# Exploring a minibinder for a Bacteroidota helix-turn-helix protein

The target is a helix-turn-helix domain protein from Bacteroidota.

Target sequence: MDQNKLIGLNLKRYRESLGLSQVQLADYLSINREEISYYENGKRTMPVKLIEKAAKLFGIDEFDLYESDPEHNDAKVALAFRADSLGKEDLEQIADFRKIVLNYLAMKKAAVNEPAYS

Starting binder sequence: SKPEDLTSKEFLRVVLKTAKKIEKVLKKASKKGWEKVSKKNLNKLFDKIDKWIELIMGKKYSDEEWKEVKKIVVELEDEINKNMKKVLKELN

Folding the sequences together gives this model.
């Protein structure tokens, strides 16, 4: 499978896992819905900056969009709340929330590994 | 209004505000030194935050479950805020 098709399949999987339409994702990335369709179908190379921005929204590493194992990322993306009413600014806030969660997990790991903590 | 009646947008704003406060408090603790905070208070705070994250990111809920989850998350945020105040006192 070529790299564009692999990225496209993963992009679609993550978008659908969040319950996002192609229009919503396109709005978040500041591109046309038709461009999302081209990327998801592997018809066009997705620019690195768009990969980075999408990965932030999905709460994944940008290399996860290149992952060929379909089960690698199955559990990473769930959210409790309904995404169907969310606009661009809301999706940016989701991306911010996911980054804070990652930062929290890193800080917790550092804290519990502190010698005086034990 | 009641937590169970929050829209997805309103709920997102609520949890993001709490997330930013958590990050600010923990960055302060990290900068001053984790040993400045009692193990008991730090563990209690981490346990509450971990549960809070799991509820928000762990799965999708039915409409009825979603109402209850929103209520539980907001109650948990009150507990998290109380524990953050304890941590802040130990840092001062």
């Amino acid at each position: 499978m070529d790299q564009n098709k692999l990225i496209g399949l993963n992009l679609k999987r993550y978008r659908e896992s969040l319950g996002l339409s192609q229009v919503q994702l396109a709005d978040y990335l500041s591109i046309n819905r038709e461009e999302i369709s081209y990327y998801e179908n592997g018809k066009r190379t997705m620019p690195v900056k768009l990969i980075e921005k999408a990965a932030k929204l999905f709460g994944i590493d940008e290399f996860d969009l290149y992952e060929s194992d379909p089960e690698h990322n199955d559990a990473k993306v769930a959210l409790a709340f309904r995404a169907d009413s969310l606009g661009k600014e809301d999706l940016e806030q989701i991306a911010d929330f996911r980054k804070i969660v990652l930062n929290y997990l890193a800080m917790k790991k550092a804290a519990v590994n502190e010698p005086a903590y034990s | 209004s009641k937590p169970e009646d929050l829209t997805s947008k309103e709920f997102l704003r609520v949890v993001l505000k709490t997330a930013k406060k958590i990050e600010k408090v923990l960055k302060k603790a990290s900068k001053k030194g984790w040993e400045k905070v009692s193990k008991k208070n730090l563990n209690k705070l981490f346990d509450k935050i971990d549960k809070w994250i799991e509820l928000i990111m762990g799965k999708k809920y039915s409409d009825e479950e979603w109402k209850e989850v929103k209520k539980i998350v907001v109650e948990l945020e009150d507990e998290i805020n109380k524990n953050m105040k304890k941590v802040l006192k130990e840092l001062n």

All structures and outcomes here are a model's predictions, plausible but untested by experiment.

## 1. E23Q and W66Y

Q: What do E23Q in the binder's helix 1 and W66Y in helix 3 do?

A: The variant ranks about level with the start, which remains the running best. Q23 keeps glutamate's contacts with target I100 and N103, so the charge seems dispensable. Y66 trades target F81 for R82, and the binder's S62 backbone gains a hydrogen bond to R82.

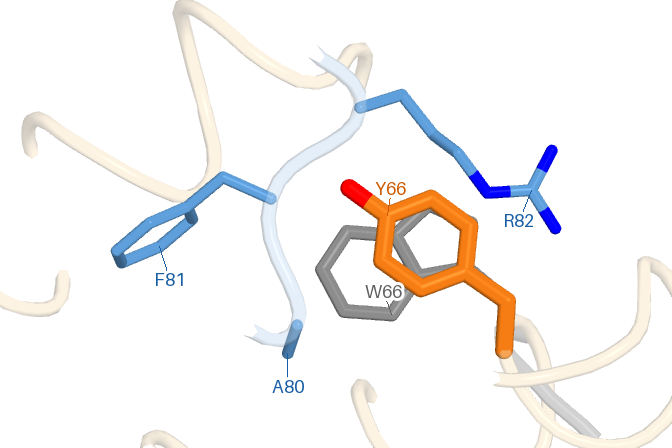
W66Y beside target A80, F81 and R82, with the old side chain gray, the new one orange and target residues blue. Dashes in these pictures mark polar contacts in a single prediction; the text follows the consensus of the predictions, so the two can differ.

## 2. F46Q and W66M

Q: How does F46Q in helix 2 fare with W66M?

A: The ranking is essentially unchanged, and neither is kept. Q46 still meets target Y104 but leaves K108 and A111. M66 lets go of target F81, which the binder's L12, V15 and I56 now touch, perhaps in compensation.

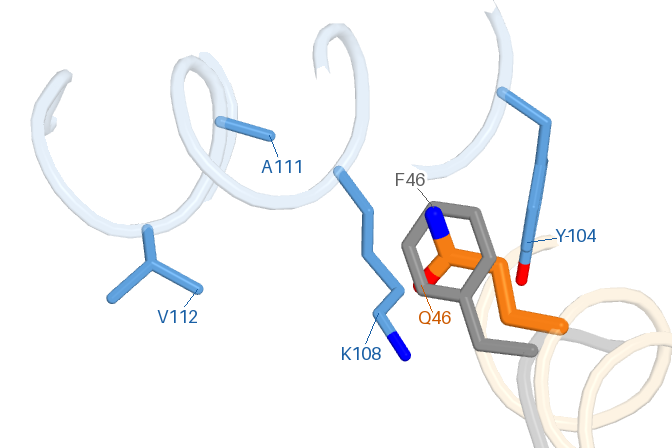
F46Q with target Y104, K108, A111 and V112.

## 3. F11H, L12D and I49E

Q: What about F11H and L12D in helix 1, plus I49E in helix 2?

A: This variant underperforms in silico and is dropped. H11 loses target F81. D12 abandons target D90, Q93 and I94 for F81 and the R82 backbone, while E49 stays against Y104. Putting polar groups in place of hydrophobic packing is the likely cost.

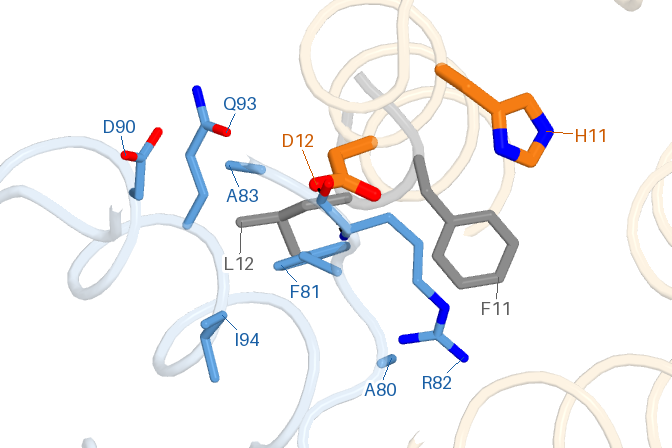
L12D and F11H near target F81, R82, D90, Q93 and I94.

## 4. A19G and D50R

Q: What follows from A19G in helix 1 and D50R in helix 2?

A: The pair ranks far worse and is discarded. The model cannot place the binder reliably, so only the old contacts offer clues. A19 nestles against target F97 and I100, while D50 hydrogen-bonds to target Y104 and forms a salt bridge with K108. Glycine may loosen the helix, and arginine may repel K108.

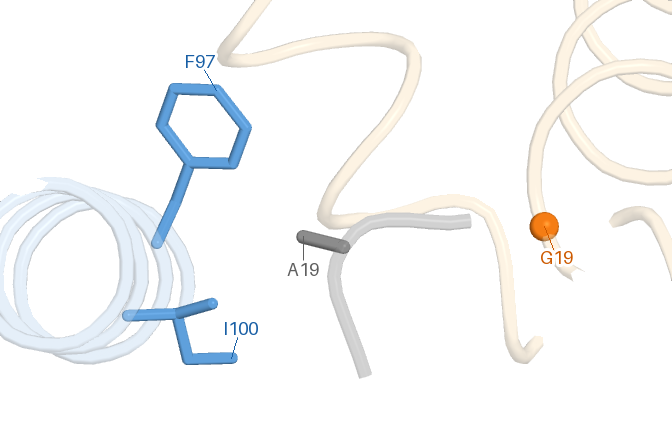
A19G, overlaid on the earlier design's pose, with target F97 and I100.

## 5. L16Y and N43D

Q: How about L16Y in helix 1 with N43D in helix 2?

A: Together they are predicted to stabilize the complex, giving a new running best. Y16 gives up leucine's contact with target F97 but stays against Q93 and D96, adding a hydrogen bond to D96. A ring with a hydroxyl plausibly suits this polar patch. D43 preserves the hydrogen bond to target Y117, and the binder's K20 reaches target I100. Neither replacement is tested alone.

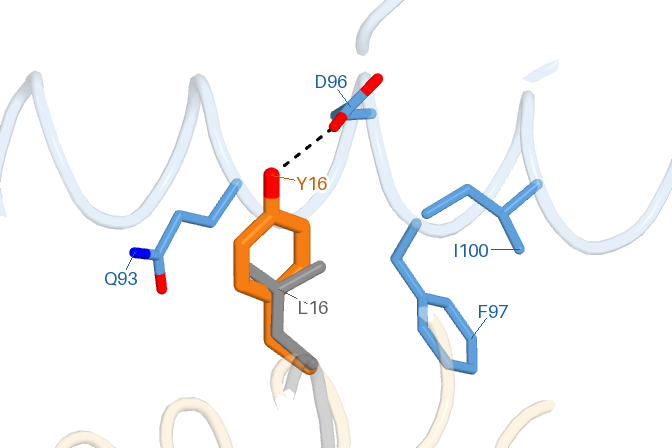
L16Y among target Q93, D96, F97 and I100.

## 6. S8W and W52I

Q: What happens with S8W in helix 1 and W52I in helix 2?

A: The variant ranks far below the running best and is set aside. W8 lies against target F81 and R82 but lacks serine's hydrogen bond to the R82 backbone. I52 no longer reaches target F97, and the binder's M57 loses F97 too. Either loss could matter.

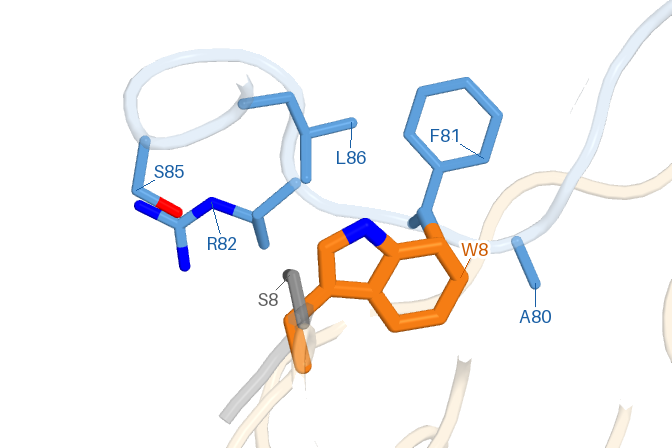
S8W beside target F81, R82 and L86.

## 7. S8D, D50F and K60M

Q: What if S8D and D50F join the loop replacement K60M?

A: The trio underperforms badly in silico, and none is kept. No trustworthy placement emerges. The original side chains hydrogen-bond to the target: S8 to the R82 backbone, D50 to Y104 and K60 to the S17 backbone. D50 is again replaced when the pose dissolves, which suggests it matters without proving it.

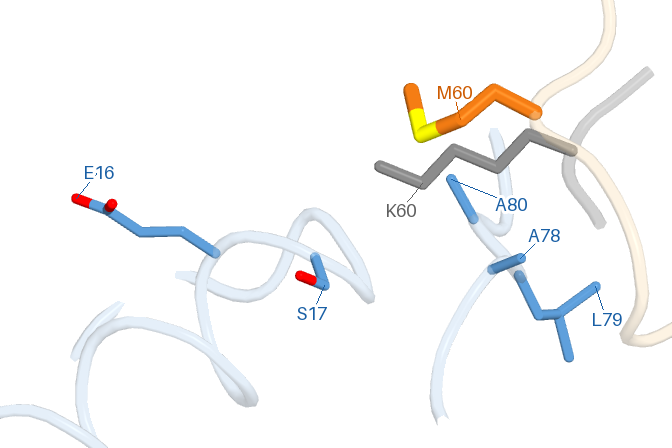
K60M with target E16, S17 and A78 to A80.

## 8. Y16E and I53D

Q: How do Y16E in helix 1 and I53D in helix 2 compare?

A: They are predicted to destabilize the complex, so the running best stands. E16 hydrogen-bonds to target Q93 but brings a negative charge close to D96, tyrosine's former partner. I53 rests on target V101 and Y104, whereas D53 only grazes V101. Both carboxylates seem poorly matched to their surroundings.

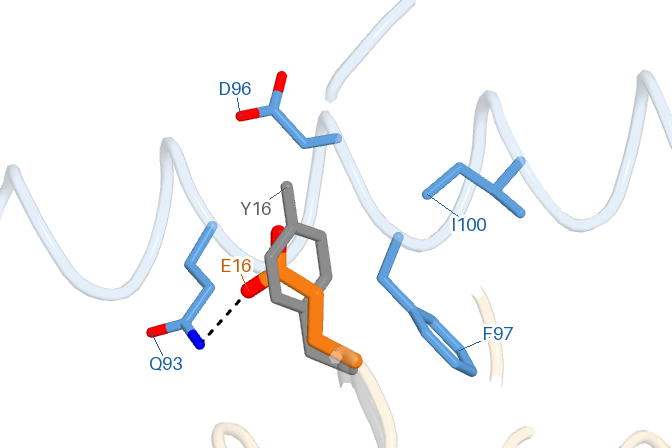
Y16E facing target Q93, D96, F97 and I100.

## 9. I22L, D43P and I49K

Q: What comes of I22L in helix 1 with D43P and I49K in helix 2?

A: The ranking drops steeply, and the variant is rejected. The binder shifts, and none of the new residues holds a lasting target contact. Gone are I22's light touch and I49's packing against target Y104, along with D43's hydrogen bond to Y117. Proline may distort helix 2, and lysine may suit Y104 less than isoleucine does.

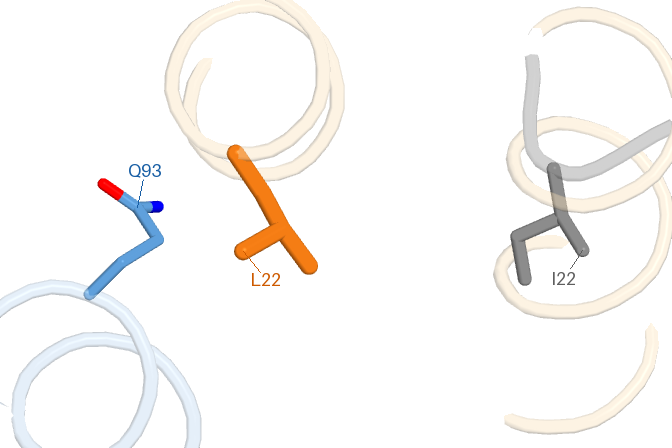
I22L and target Q93, with the earlier binder overlaid on the variant's pose.

## 10. S8L and F46W

Q: What is the effect of S8L together with F46W?

A: They are predicted to destabilize the complex strongly and are not retained. L8 exchanges the hydrogen bond to target R82 for contact with F81 and L86. W46 keeps most of phenylalanine's partners and adds a hydrogen bond to target Y117. However, the binder's Y61 and D63 both release R82, which may outweigh those gains.

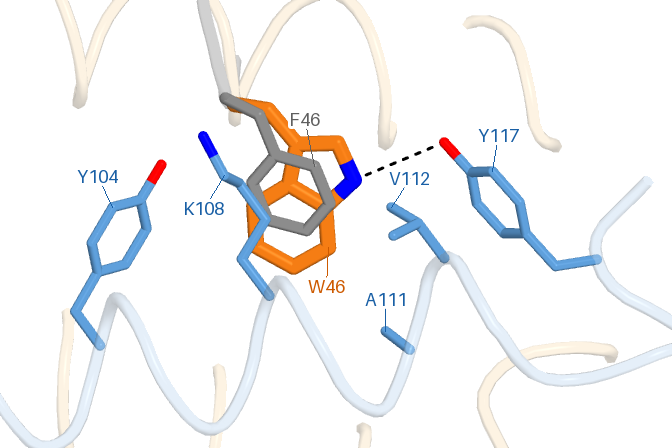
F46W with target Y104, K108, A111, V112 and Y117.

## 11. I56A and D63S

Q: How does I56A in helix 2 do with D63S in helix 3?

A: The pair ranks worse and is left behind. I56 touches target F97 and shares a backbone hydrogen bond with A80, while the small A56 only brushes them. Neutral S63 cannot form aspartate's salt bridge to target R82. The intervening binder loop also loses hydrogen bonds, suggesting that these residues help position it.

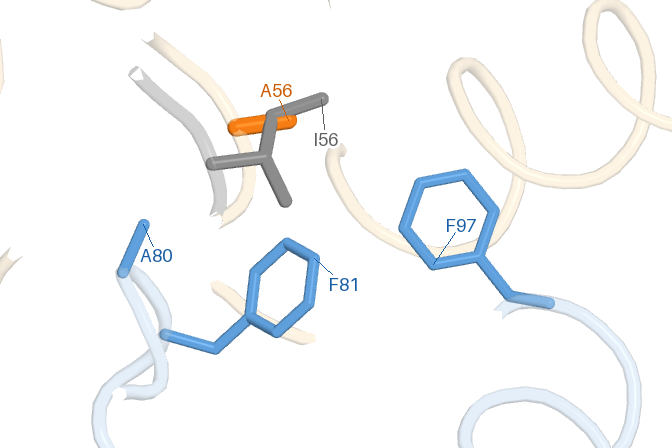
I56A near target A80, F81 and F97.

## 12. K27N and W66Y

Q: What happens when W66Y is paired with K27N in helix 1?

A: This variant outperforms the running best in silico and takes its place. Y66 moves from target A80 and F81 to R82, and the binder's S62 backbone again hydrogen-bonds to R82. N27 has less contact with target M107 than lysine does. The added hold on R82 may help, but it also appears in variant 1 without benefit, so the contacts leave the gain partly unexplained.

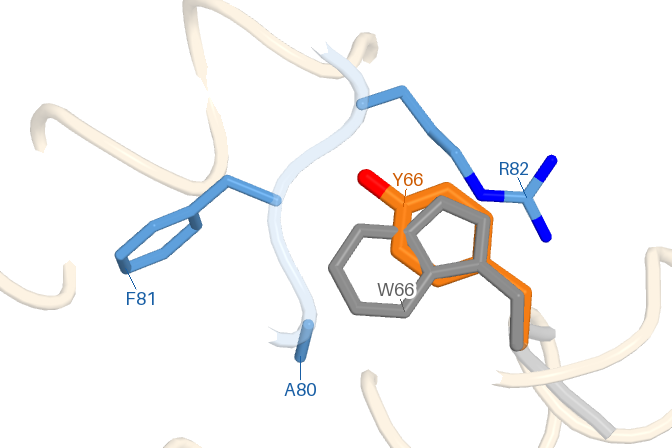
W66Y alongside target A80, F81 and R82.

## 13. K9L and R13K

Q: What do K9L and R13K, both in helix 1, change?

A: The variant ranks worse, so both are dropped. K13 reproduces arginine's salt bridge to target D90 and hydrogen bond to Q93. L9 touches target L86 and D90 but has no charge to pair with D90, a plausible cost. The binder's M57 and G58 also lose target L79 and A78, respectively.

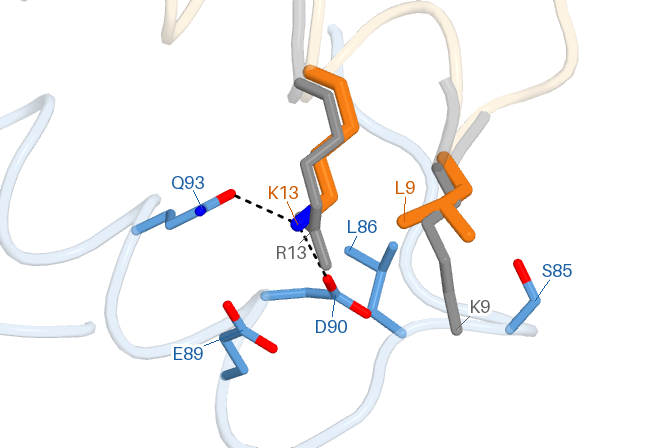
R13K and K9L with target L86, E89, D90 and Q93.

## 14. S8E, F46G and S62N

Q: Where do S8E, F46G and the loop replacement S62N lead?

A: The combination is predicted to stabilize the complex and becomes the running best. E8 and the N62 backbone preserve the existing hydrogen bonds to target R82. G46 keeps its backbone hydrogen bond to target Y104 but sheds all of phenylalanine's packing. Glutamate may complement R82's positive charge, though no new salt bridge appears, and the contacts do not account for the improvement.

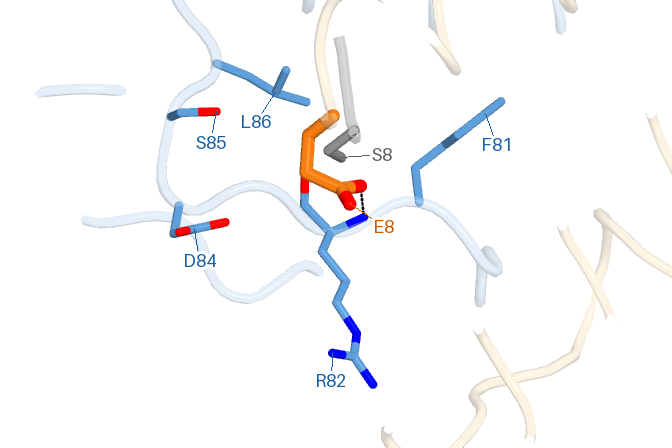
S8E next to target F81, R82 and D84.

## 15. E8K, K9R and D63I

Q: What about E8K and K9R in helix 1, with D63I in helix 3?

A: They rank much worse, and the running best is unchanged. K8 retains the hydrogen bond to the target's R82 backbone and adds a salt bridge to D84, while R9 still pairs with target D90. Nonpolar I63 loses the salt bridge to R82, making it a suspect, though some binder loop contacts vanish too.

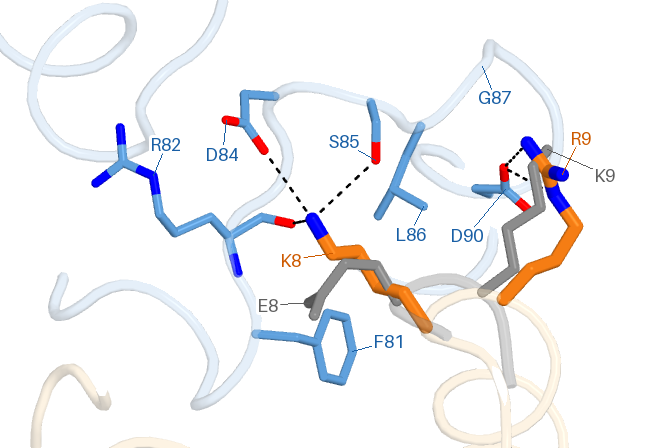
E8K and K9R near target R82, D84 and D90.

## 16. K9L and D63E

Q: How does K9L fare alongside D63E?

A: The variant underperforms by a wide margin in silico and is discarded. Salt bridges give way to glancing contacts, between L9 and target D90 and between E63 and target R82. The binder's N62 backbone also releases R82. Glutamate keeps aspartate's charge, so side-chain length may matter at position 63.

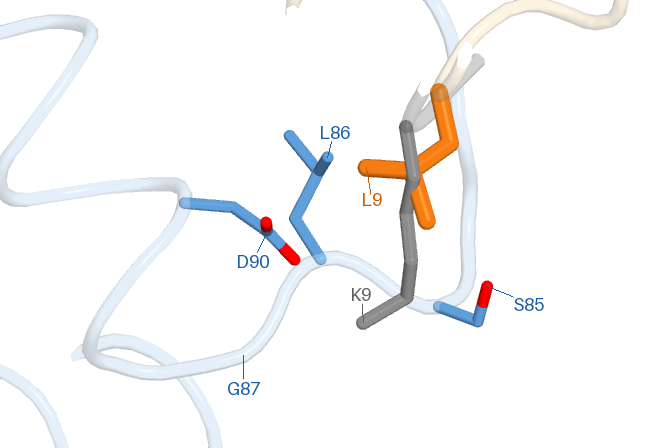
K9L with target S85, L86, G87 and D90.

## 17. K59E and Y66S

Q: What results from K59E in the loop and Y66S in helix 3?

A: A destabilized complex is predicted, and neither is kept. E59 loses the backbone hydrogen bond to target A80, and neighboring G58 loses its own to target A78. S66 appears too short to reach target R82 as tyrosine does.

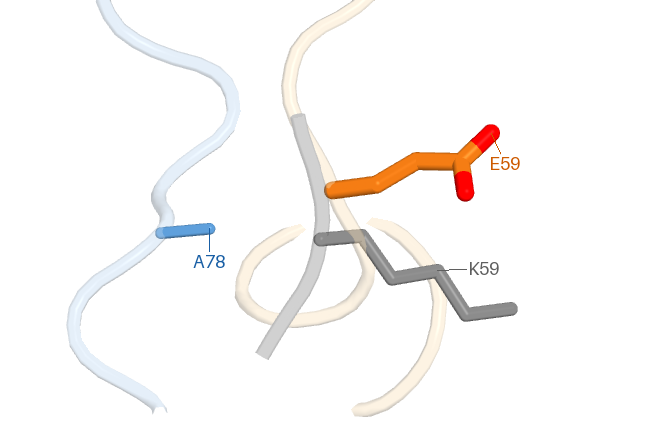
K59E beside target A78.

## What this target wants from a binder

The best design overall is variant 14, which ranks far better than the start and has a confidently predicted interface. It carries S8E, L16Y, K27N, N43D, F46G, S62N and W66Y.

Final binder sequence: SKPEDLTEKEFLRVVYKTAKKIEKVLNKASKKGWEKVSKKNLDKLGDKIDKWIELIMGKKYNDEEYKEVKKIVVELEDEINKNMKKVLKELN

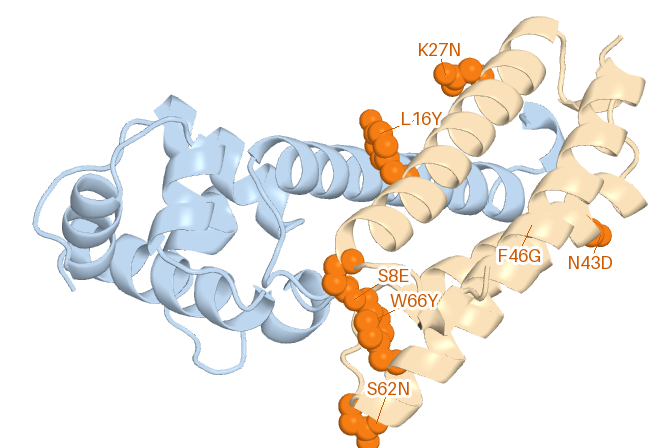
The final complex, with the target pale blue, the binder pale orange and side chains that differ from the start as orange spheres.

Because replacements come in groups, the preferences at single positions are inferences.

The predictions favor a hydrophobic center. The binder's F11, L12, V15, A19, I49, W52, I53, I56 and M57 cover target F81, I94, F97, I100, V101 and Y104. Position 46 is more forgiving, with glutamine tolerated and glycine in the best design.

Around that center, they favor matched polar partners: positive residues at binder positions 9 and 13 for target D90, tyrosine at 16 for D96, and aspartate at 50 for Y104 and K108. The binder's loop backbone hydrogen-bonds along target A78, A80 and R82, with E8, D63 and Y66 also gathering around R82.

The predictions argue against shrinking or charging the hydrophobic center, placing an acid at 16, putting proline in helix 2, or using bulky hydrophobic residues at 8. They also favor keeping the binder's D50 and D63, since every variant that replaces either ranks worse.